Side-chain edits to a minibinder against a Rhodobacterales SET domain-containing protein

The target is a SET domain-containing protein from Rhodobacterales, and the sequence used may represent just one of its domains.

Target sequence: MLLVNHYVSQSPIHGLGVFTREPIRAGNTVWRYDPMFDVDIPASALAHFPEEAVETVLHHAEFIPHLQVFRLGNDGDMFMNHSETPSLIDCGEEMIAARDLPAGTELTCNYAHVCVLGFADTAPAPLIHGPLIHGPLMHGVAA

Starting binder sequence: EKLSEEDAEIISNIMKQVKIVKYDKEAKKYLKKEIEKEFKKAKAKGSSSNALHILLRRLLKKIAQ

Predicted complex (target, then binder):
């Protein structure tokens, strides 16, 4: 759930993106998982969904491996783009502003980064290759 | 029908990479080949392969778009 006023518009990265309507200070929480607003769909439930619903889930959701759920957003966060210089730091169930963000800044994250306790910005994950795609040594995957 | 812990991490990593490479044709080619390798391994493994096999097949279809 995005905690700031936002809008969806054309993105210079690709297609649509999500943008803040208001300035955000570095370190402020911008996004938070909320079980009353965001949807956790058990992976087993997809077998009972129509094909188009499964496509929507796979397109927009994050997969949470230790819970085996697809976590689907319910607002503009579904349009958040990947960036190598992201405006947000992923801390797991929260995302914080990586720096001061003016109004109109695109909200982006690095999907390859893993947030660990005490380290909000982690080392980049390597490319998807060999043992890294199969093992838990890295909690993310690079392009 | 539950994925093993290892297979769940594989799916998590692939879904993240699909979002990263979405509009990079060369990176999509590499990701497609890696998913095909995982599909081959899943087919060889046995009982947990049904759920993993289905998810990998749908992710392959998605990245081809």
């Amino acid at each position: 759930m995005l905690l700031v006023n936002h809008y969806v518009s054309q993105s210079p990265i690709h297609g649509l993106g999500v943008f803040t309507r208001e300035p955000i200070r570095a370190g402020n929480t911008v996004w938070r998982y909320d079980p009353m607003f965001d949807v956790d769909i058990p992976a087993s439930a997809l077998a009972h969904f129509p094909e188009e619903a499964v496509e929507t889930v796979l397109h927009h959701a994050e997969f949470i491996p230790h819970l085996q759920v697809f976590r689907l957003g319910n607002d503009g966060d579904m349009f958040m783009n990947h960036s190598e210089t992201p405006s947000l730091i992923d801390c797991g169930e929260e995302m914080i502003a990586a720096r001061d963000l003016p109004a109109g800044t695109e909200l982006t994250c690095n999907y390859a980064h893993v947030c660990v306790l005490g380290f909000a910005d982690t080392a980049p994950a390597p490319l998807i290759h060999g043992p890294l795609i199969h093992g838990p040594l890295m909690h993310g995957v690079a392009a | 029908e539950k994925l093993s812990e290892e297979d769940a991490e594989i799916i998590s990593n692939i879904m993240k990479q699909v979002k990263i490479v979405k509009y990079d044709k060369e990176a999509k080619k590499y990701l497609k080949k890696e998913i095909e390798k995982e599909f081959k391994k899943a087919k060889a493994k046995g009982s947990s392969s049904n759920a993993l096999h289905i998810l990998l097949r749908r992710l392959l279809k998605k990245i081809a778009q």

The site combines a helical stretch of the target (E51, V54, E55, L58, H59), strand residues (F63, Q68, F70) and loops (H14, A61, P65, H82, Y111, A112). The 65-residue, three-helix binder initially lays helix 1 across the strands and loops, while helix 3 meets mainly the helical stretch. All structures and effects on binding described here are computed rather than measured. Each step edits the best design so far, called the template, and is judged against it.

1. For K22R in helix 1 with E38I in helix 2, the model predicts improved binding. Binder K22 only grazes target H14 and H59, whereas arginine, with its several donor groups, hydrogen-bonds to both the backbone and side chain of H59. Position 38, previously without a lasting contact, now packs against target I128. The pose shifts, and binder K19 gains hydrogen bonds to the target backbone at H59 and H60. Either edit could be responsible, and both enter the template.

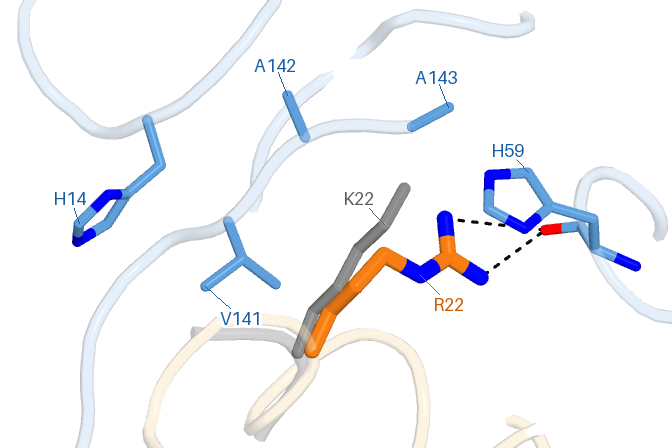
K22R near target H14 and H59, with the old side chain in gray, the new one in orange and target residues in blue. Here and below, any dashes link polar atoms that lie close in one sampled model; the text follows the consensus of the predictions, so the two can differ.

2. After I20N in helix 1, the modelled interface is plausibly far less stable. The template's isoleucine nestles against target H82, Y111, A112 and M138, but with asparagine the binder cannot be placed reliably. A polar amide is probably a poor substitute in this largely aromatic and aliphatic patch. The template keeps I20.

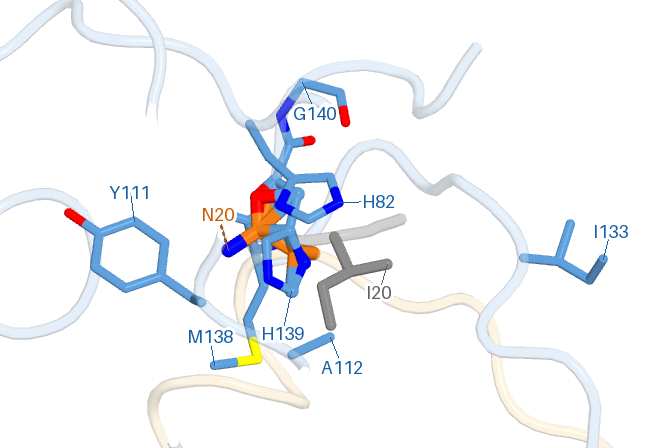
I20N with target H82, Y111, A112 and M138.

3. One would expect the I20E variant to bind far more weakly than the template. Again no trustworthy pose emerges, and burying a carboxylate against target Y111 and A112 would be costly. Since neutral and charged replacements fare alike, the likely common cause is the loss of hydrophobic packing. The edit is discarded.

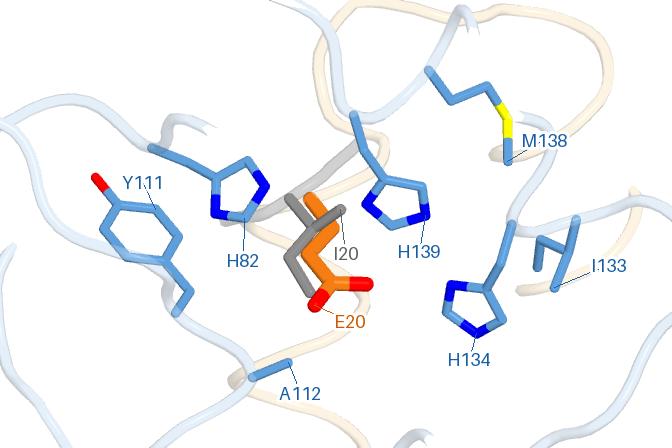
I20E beside target H82, Y111, A112 and M138.

4. Model output for K61Y in helix 3 predicts impaired binding. The lysine forms a salt bridge with target E51, while the uncharged tyrosine finds no consistent partner. The binder also moves, losing the hydrogen bond from its S12 to the backbone of target F63. The charge pair appears to help hold the pose, and K61 stays.

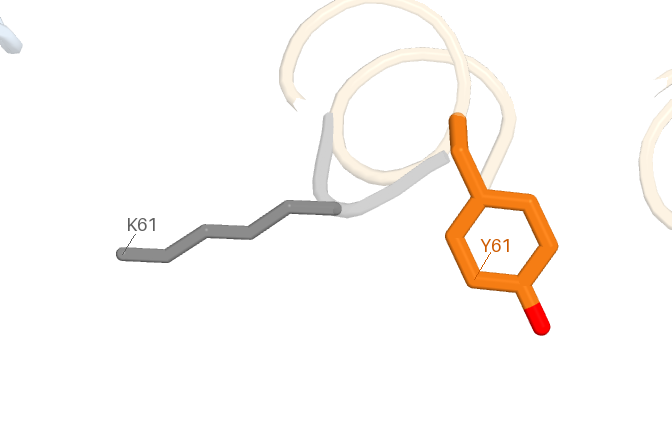
K61Y, with the old binder laid onto the new pose and no target residue close enough to draw.

5. The interface after S12R in helix 1 is predicted to be less stable. Serine hydrogen-bonds to the backbone of target F63 and rests against P65. Arginine touches both residues but lacks that bond, and in the shifted pose binder K19 loses its bond to the target H59 backbone. A short hydroxyl side chain seems better suited to this close approach, and S12 is retained.

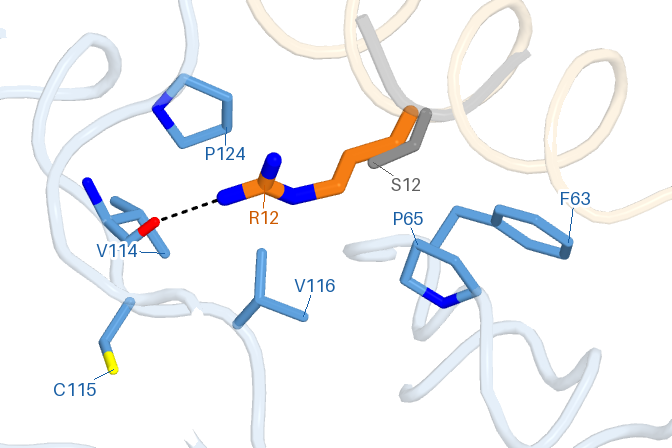
S12R near target F63 and P65.

6. With E1K, K19R and L31V together, one would expect much weaker binding. Position 1, in the opening loop, loses a marginal contact with target S44, and the shorter valine in helix 2 no longer reaches target I128. In helix 1, R19 still packs on target Y111 but bonds to the backbone of L58, H59 and A61 instead of H59 and H60. The pose moves and the binder's S12 bond disappears. No single edit can be blamed, and none is kept.

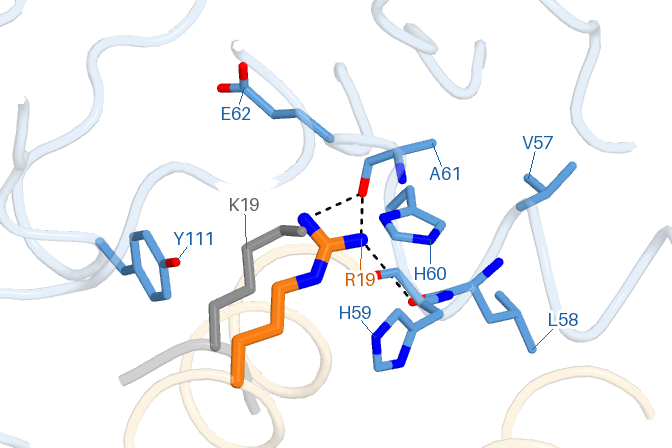
K19R among target L58, H59, H60, A61 and Y111.

7. For E9Q with R22V, both in helix 1, the model predicts severely impaired binding. Glutamine only brushes target P65, against which glutamate had packed. Valine has no side-chain donor and gives up every contact that R22 made with target H59, while binder S12 and K19 each lose a backbone partner. The missing arginine is a plausible cause, though it is not isolated. The template is unchanged.

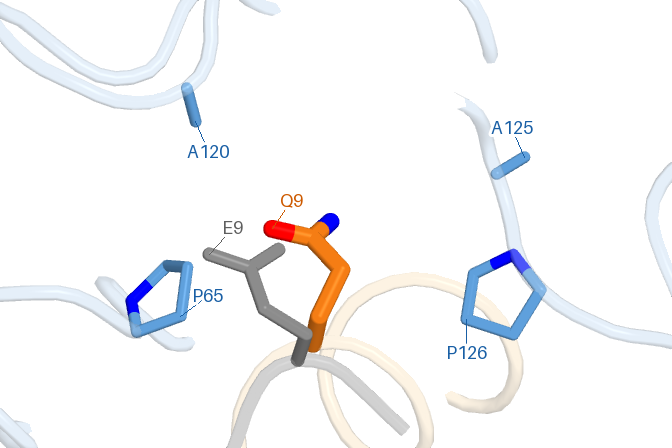
E9Q near target P65, A120, A125 and P126.

8. After E1K, I11Q and K19R, the modelled interface is plausibly much less stable. The variant has no dependable pose, so its contacts cannot be interpreted. I11Q puts a polar group where helix 1 packs against target F63, which could be harmful. However, E1K and K19R also occur in step 6, so the cause may lie with them. All three are dropped.

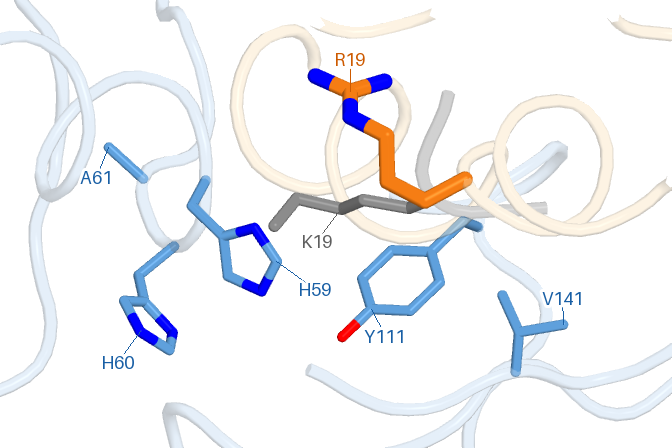
K19R with target H59, H60, A61 and Y111, the variant laid onto the earlier design's pose.

9. One would expect the K62H variant, edited in helix 3, to bind more tightly than the template. Lysine forms a salt bridge with target E55, hydrogen-bonds to H59 and packs on L58 and H59. Histidine instead hydrogen-bonds to E55 and packs against all three. As the pose adjusts, binder M15 gains contact with target F63, while L3 and A8 lose it. The compact ring may fit this helical surface well enough to outweigh the lost charge pair. H62 joins the template.

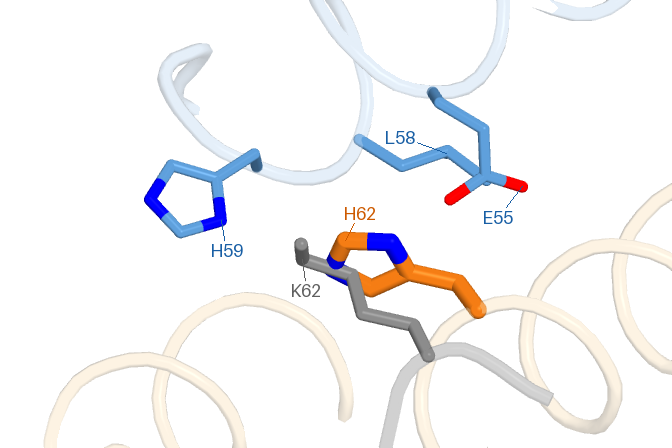
K62H against target E55, L58 and H59.

10. Model output for N13K and K16R in helix 1, with A51L in helix 3, predicts improved binding. K13 makes no lasting contact, where asparagine made only faint ones. Position 16 goes from packing on target V114 to forming salt bridges with E62 and D90, hydrogen-bonding to the backbone of Y111 and H113, and packing on Y111. A guanidinium group is well suited to such a cluster of oxygens. Binder L51 also reaches target A43 and S44, which alanine did not, and the pose shifts. Positions 16 and 51 offer likely explanations, but their shares are unresolved. All three edits are carried forward.

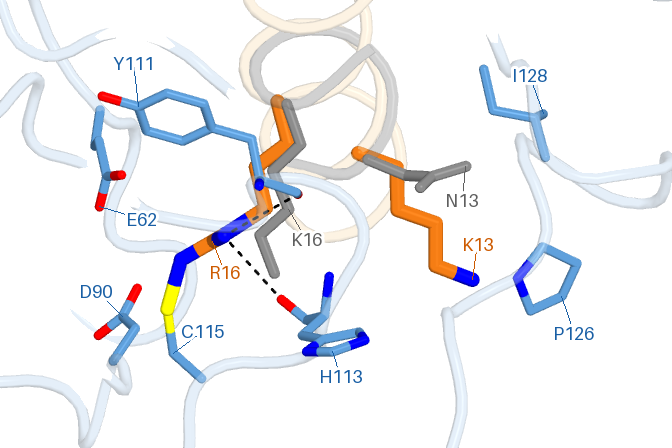
K16R and N13K with target E62, D90, Y111, H113 and P126.

11. The interface after Y23S, L31D and K61F is predicted to be far less stable. Loop position 23 trades packing on target H14 for a hydrogen bond to the H82 backbone. Aspartate at 31 abandons the hydrophobic contact with target L127, and phenylalanine at 61 cannot preserve the salt bridge to target E51, echoing step 4. The pose shifts and the binder's S12 bond is lost. The new bond evidently does not compensate, and the template stands.

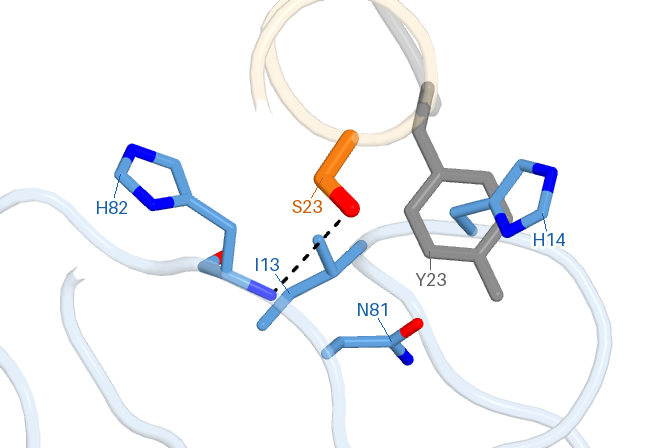
Y23S near target H14, N81 and H82, with the old binder laid onto the new pose.

12. One would expect the E1Q variant to bind about as tightly as the template. Both side chains merely skim target S44, so the negative charge at this terminus seems unimportant. Binder R16 loses its packing on target Y111 without evident cost. The edit is not adopted.

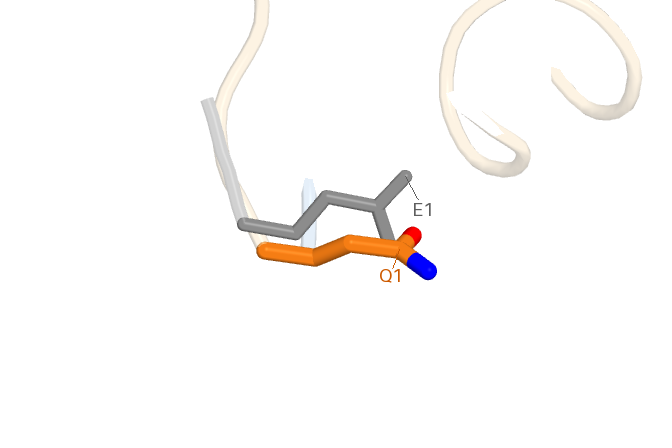
E1Q, with no target residue close enough to draw.

13. For S12D with L59Y, the model predicts impaired binding. Aspartate still touches target P65 but, lacking serine's hydroxyl donor, loses the bond to the F63 backbone. In helix 3, tyrosine packs on target L58 as leucine did, and the pose shifts. The result agrees with step 5, although L59Y may contribute. Neither edit is kept.

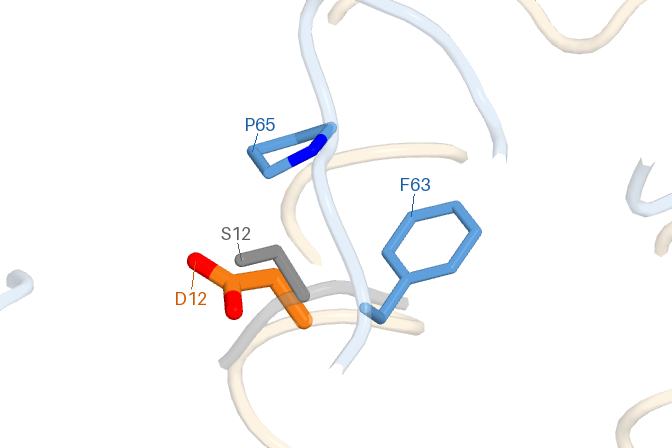
S12D beside target F63 and P65.

14. After I54V and L59Y, both in helix 3, the modelled interface is plausibly less stable. Valine preserves the contact with target A47, and tyrosine adds target F70 to its contact with L58. However, binder M15 loses both of those partners, and S12 loses its hydrogen bond. The larger ring may crowd M15 out, though the two edits are not separated. The template retains I54 and L59.

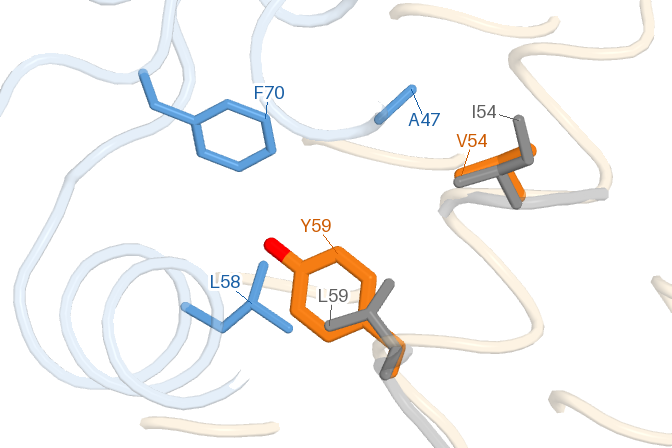
L59Y and I54V with target A47, L58 and F70.

15. With Q17R and R22K in helix 1, one would expect weaker binding. R17 gains a contact with target L132, where glutamine had no steady partner. Lysine at 22, however, loses the bond to the target H59 backbone and only grazes H14 and H59, and the binder's S12 bond again disappears. With steps 1 and 7, this points toward arginine at 22 without isolating its effect. Both edits are set aside.

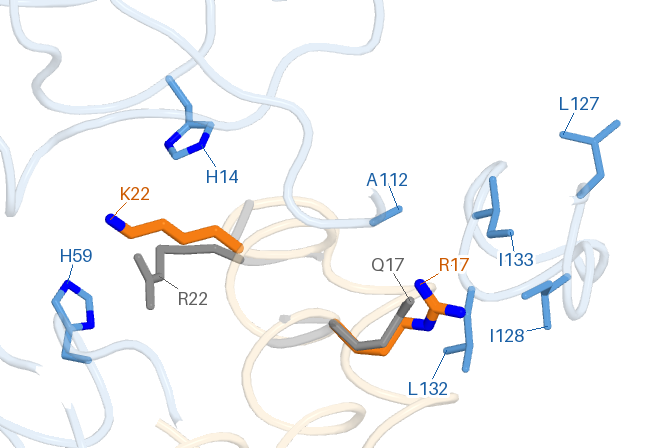
Q17R and R22K near target H14, H59 and L132.

16. Model output for E9L with Y23G predicts essentially unaltered binding. Leucine keeps the contact with target P65 and adds F119. Glycine gives up most of the contact with target H14, against which binder R22 now packs. Either both positions are tolerant, or a gain offsets a loss. The template remains as it is.

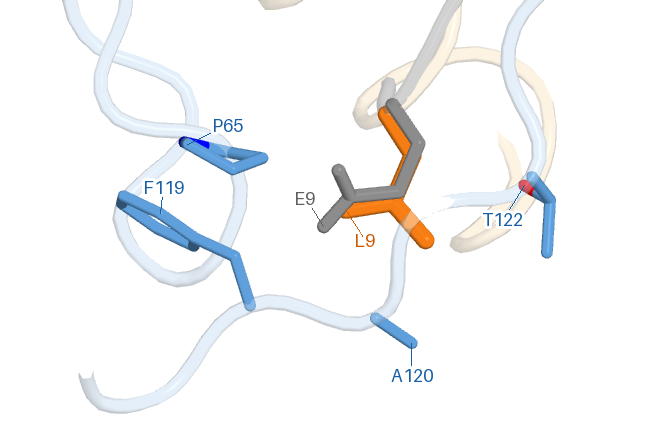
E9L near target P65 and F119.

17. The interface after K41I in helix 2 is predicted to be about as stable as before. Neither lysine nor isoleucine engages the target consistently, so the added hydrophobic surface has no apparent use. The edit is not adopted.

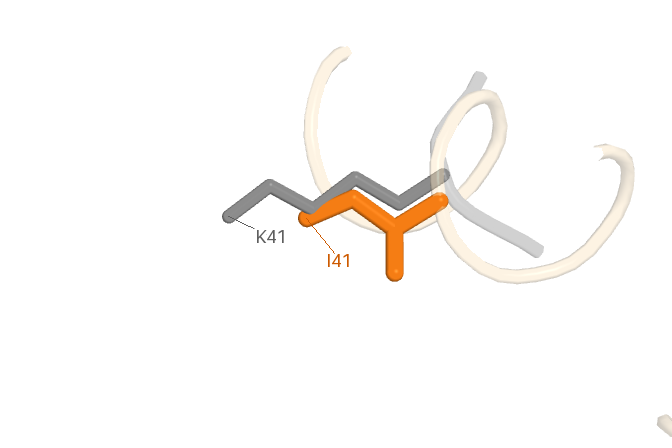
K41I, with no target residue near enough to draw.

The best design overall is the template from step 10, carrying N13K, K16R, K22R, E38I, A51L and K62H. It is predicted to bind far better than the starting design, and its modelled interface is confident.

Final binder sequence: EKLSEEDAEIISKIMRQVKIVRYDKEAKKYLKKEIEKIFKKAKAKGSSSNLLHILLRRLLKHIAQ

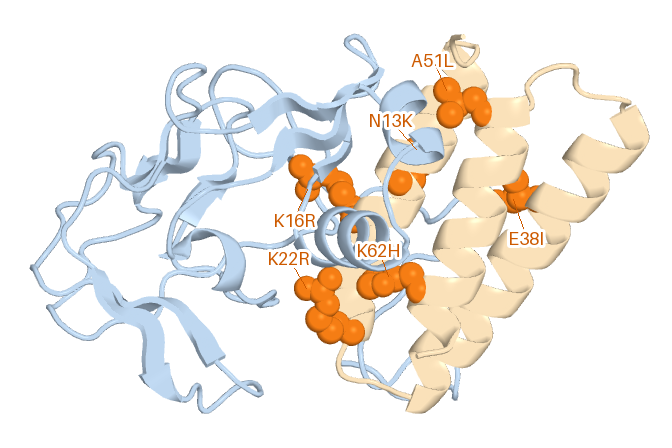
The whole final complex, with the target in pale blue, the binder in pale orange and side chains that differ from the start as orange spheres.

For this target, the predictions favor hydrophobic packing combined with precisely placed hydrogen-bond donors. Helix 1 carries much of the interface. It needs a hydrophobic residue at 20, here isoleucine, against target H82, Y111 and A112, and a small donor at 12, here serine, for the F63 backbone. Binder I11 and M15 cover target F63, and K19 bonds to the neighbouring backbone. Arginine appears favored at 16, facing target E62 and D90, and at 22, facing H59, although neither was tested alone.

In helix 3, the predictions favor lysine at 61 opposite target E51 and histidine at 62 against E55, L58 and H59, with aliphatic residues at 51, 54, 55 and 59 providing further packing. They argue against polar residues at 20, bulky or charged ones at 12, and aromatic ones at 61. K19R, L59Y and replacements of L31 are suspect, but occur only in combination. Changes made alone at peripheral positions 1 and 41 bring no predicted gain.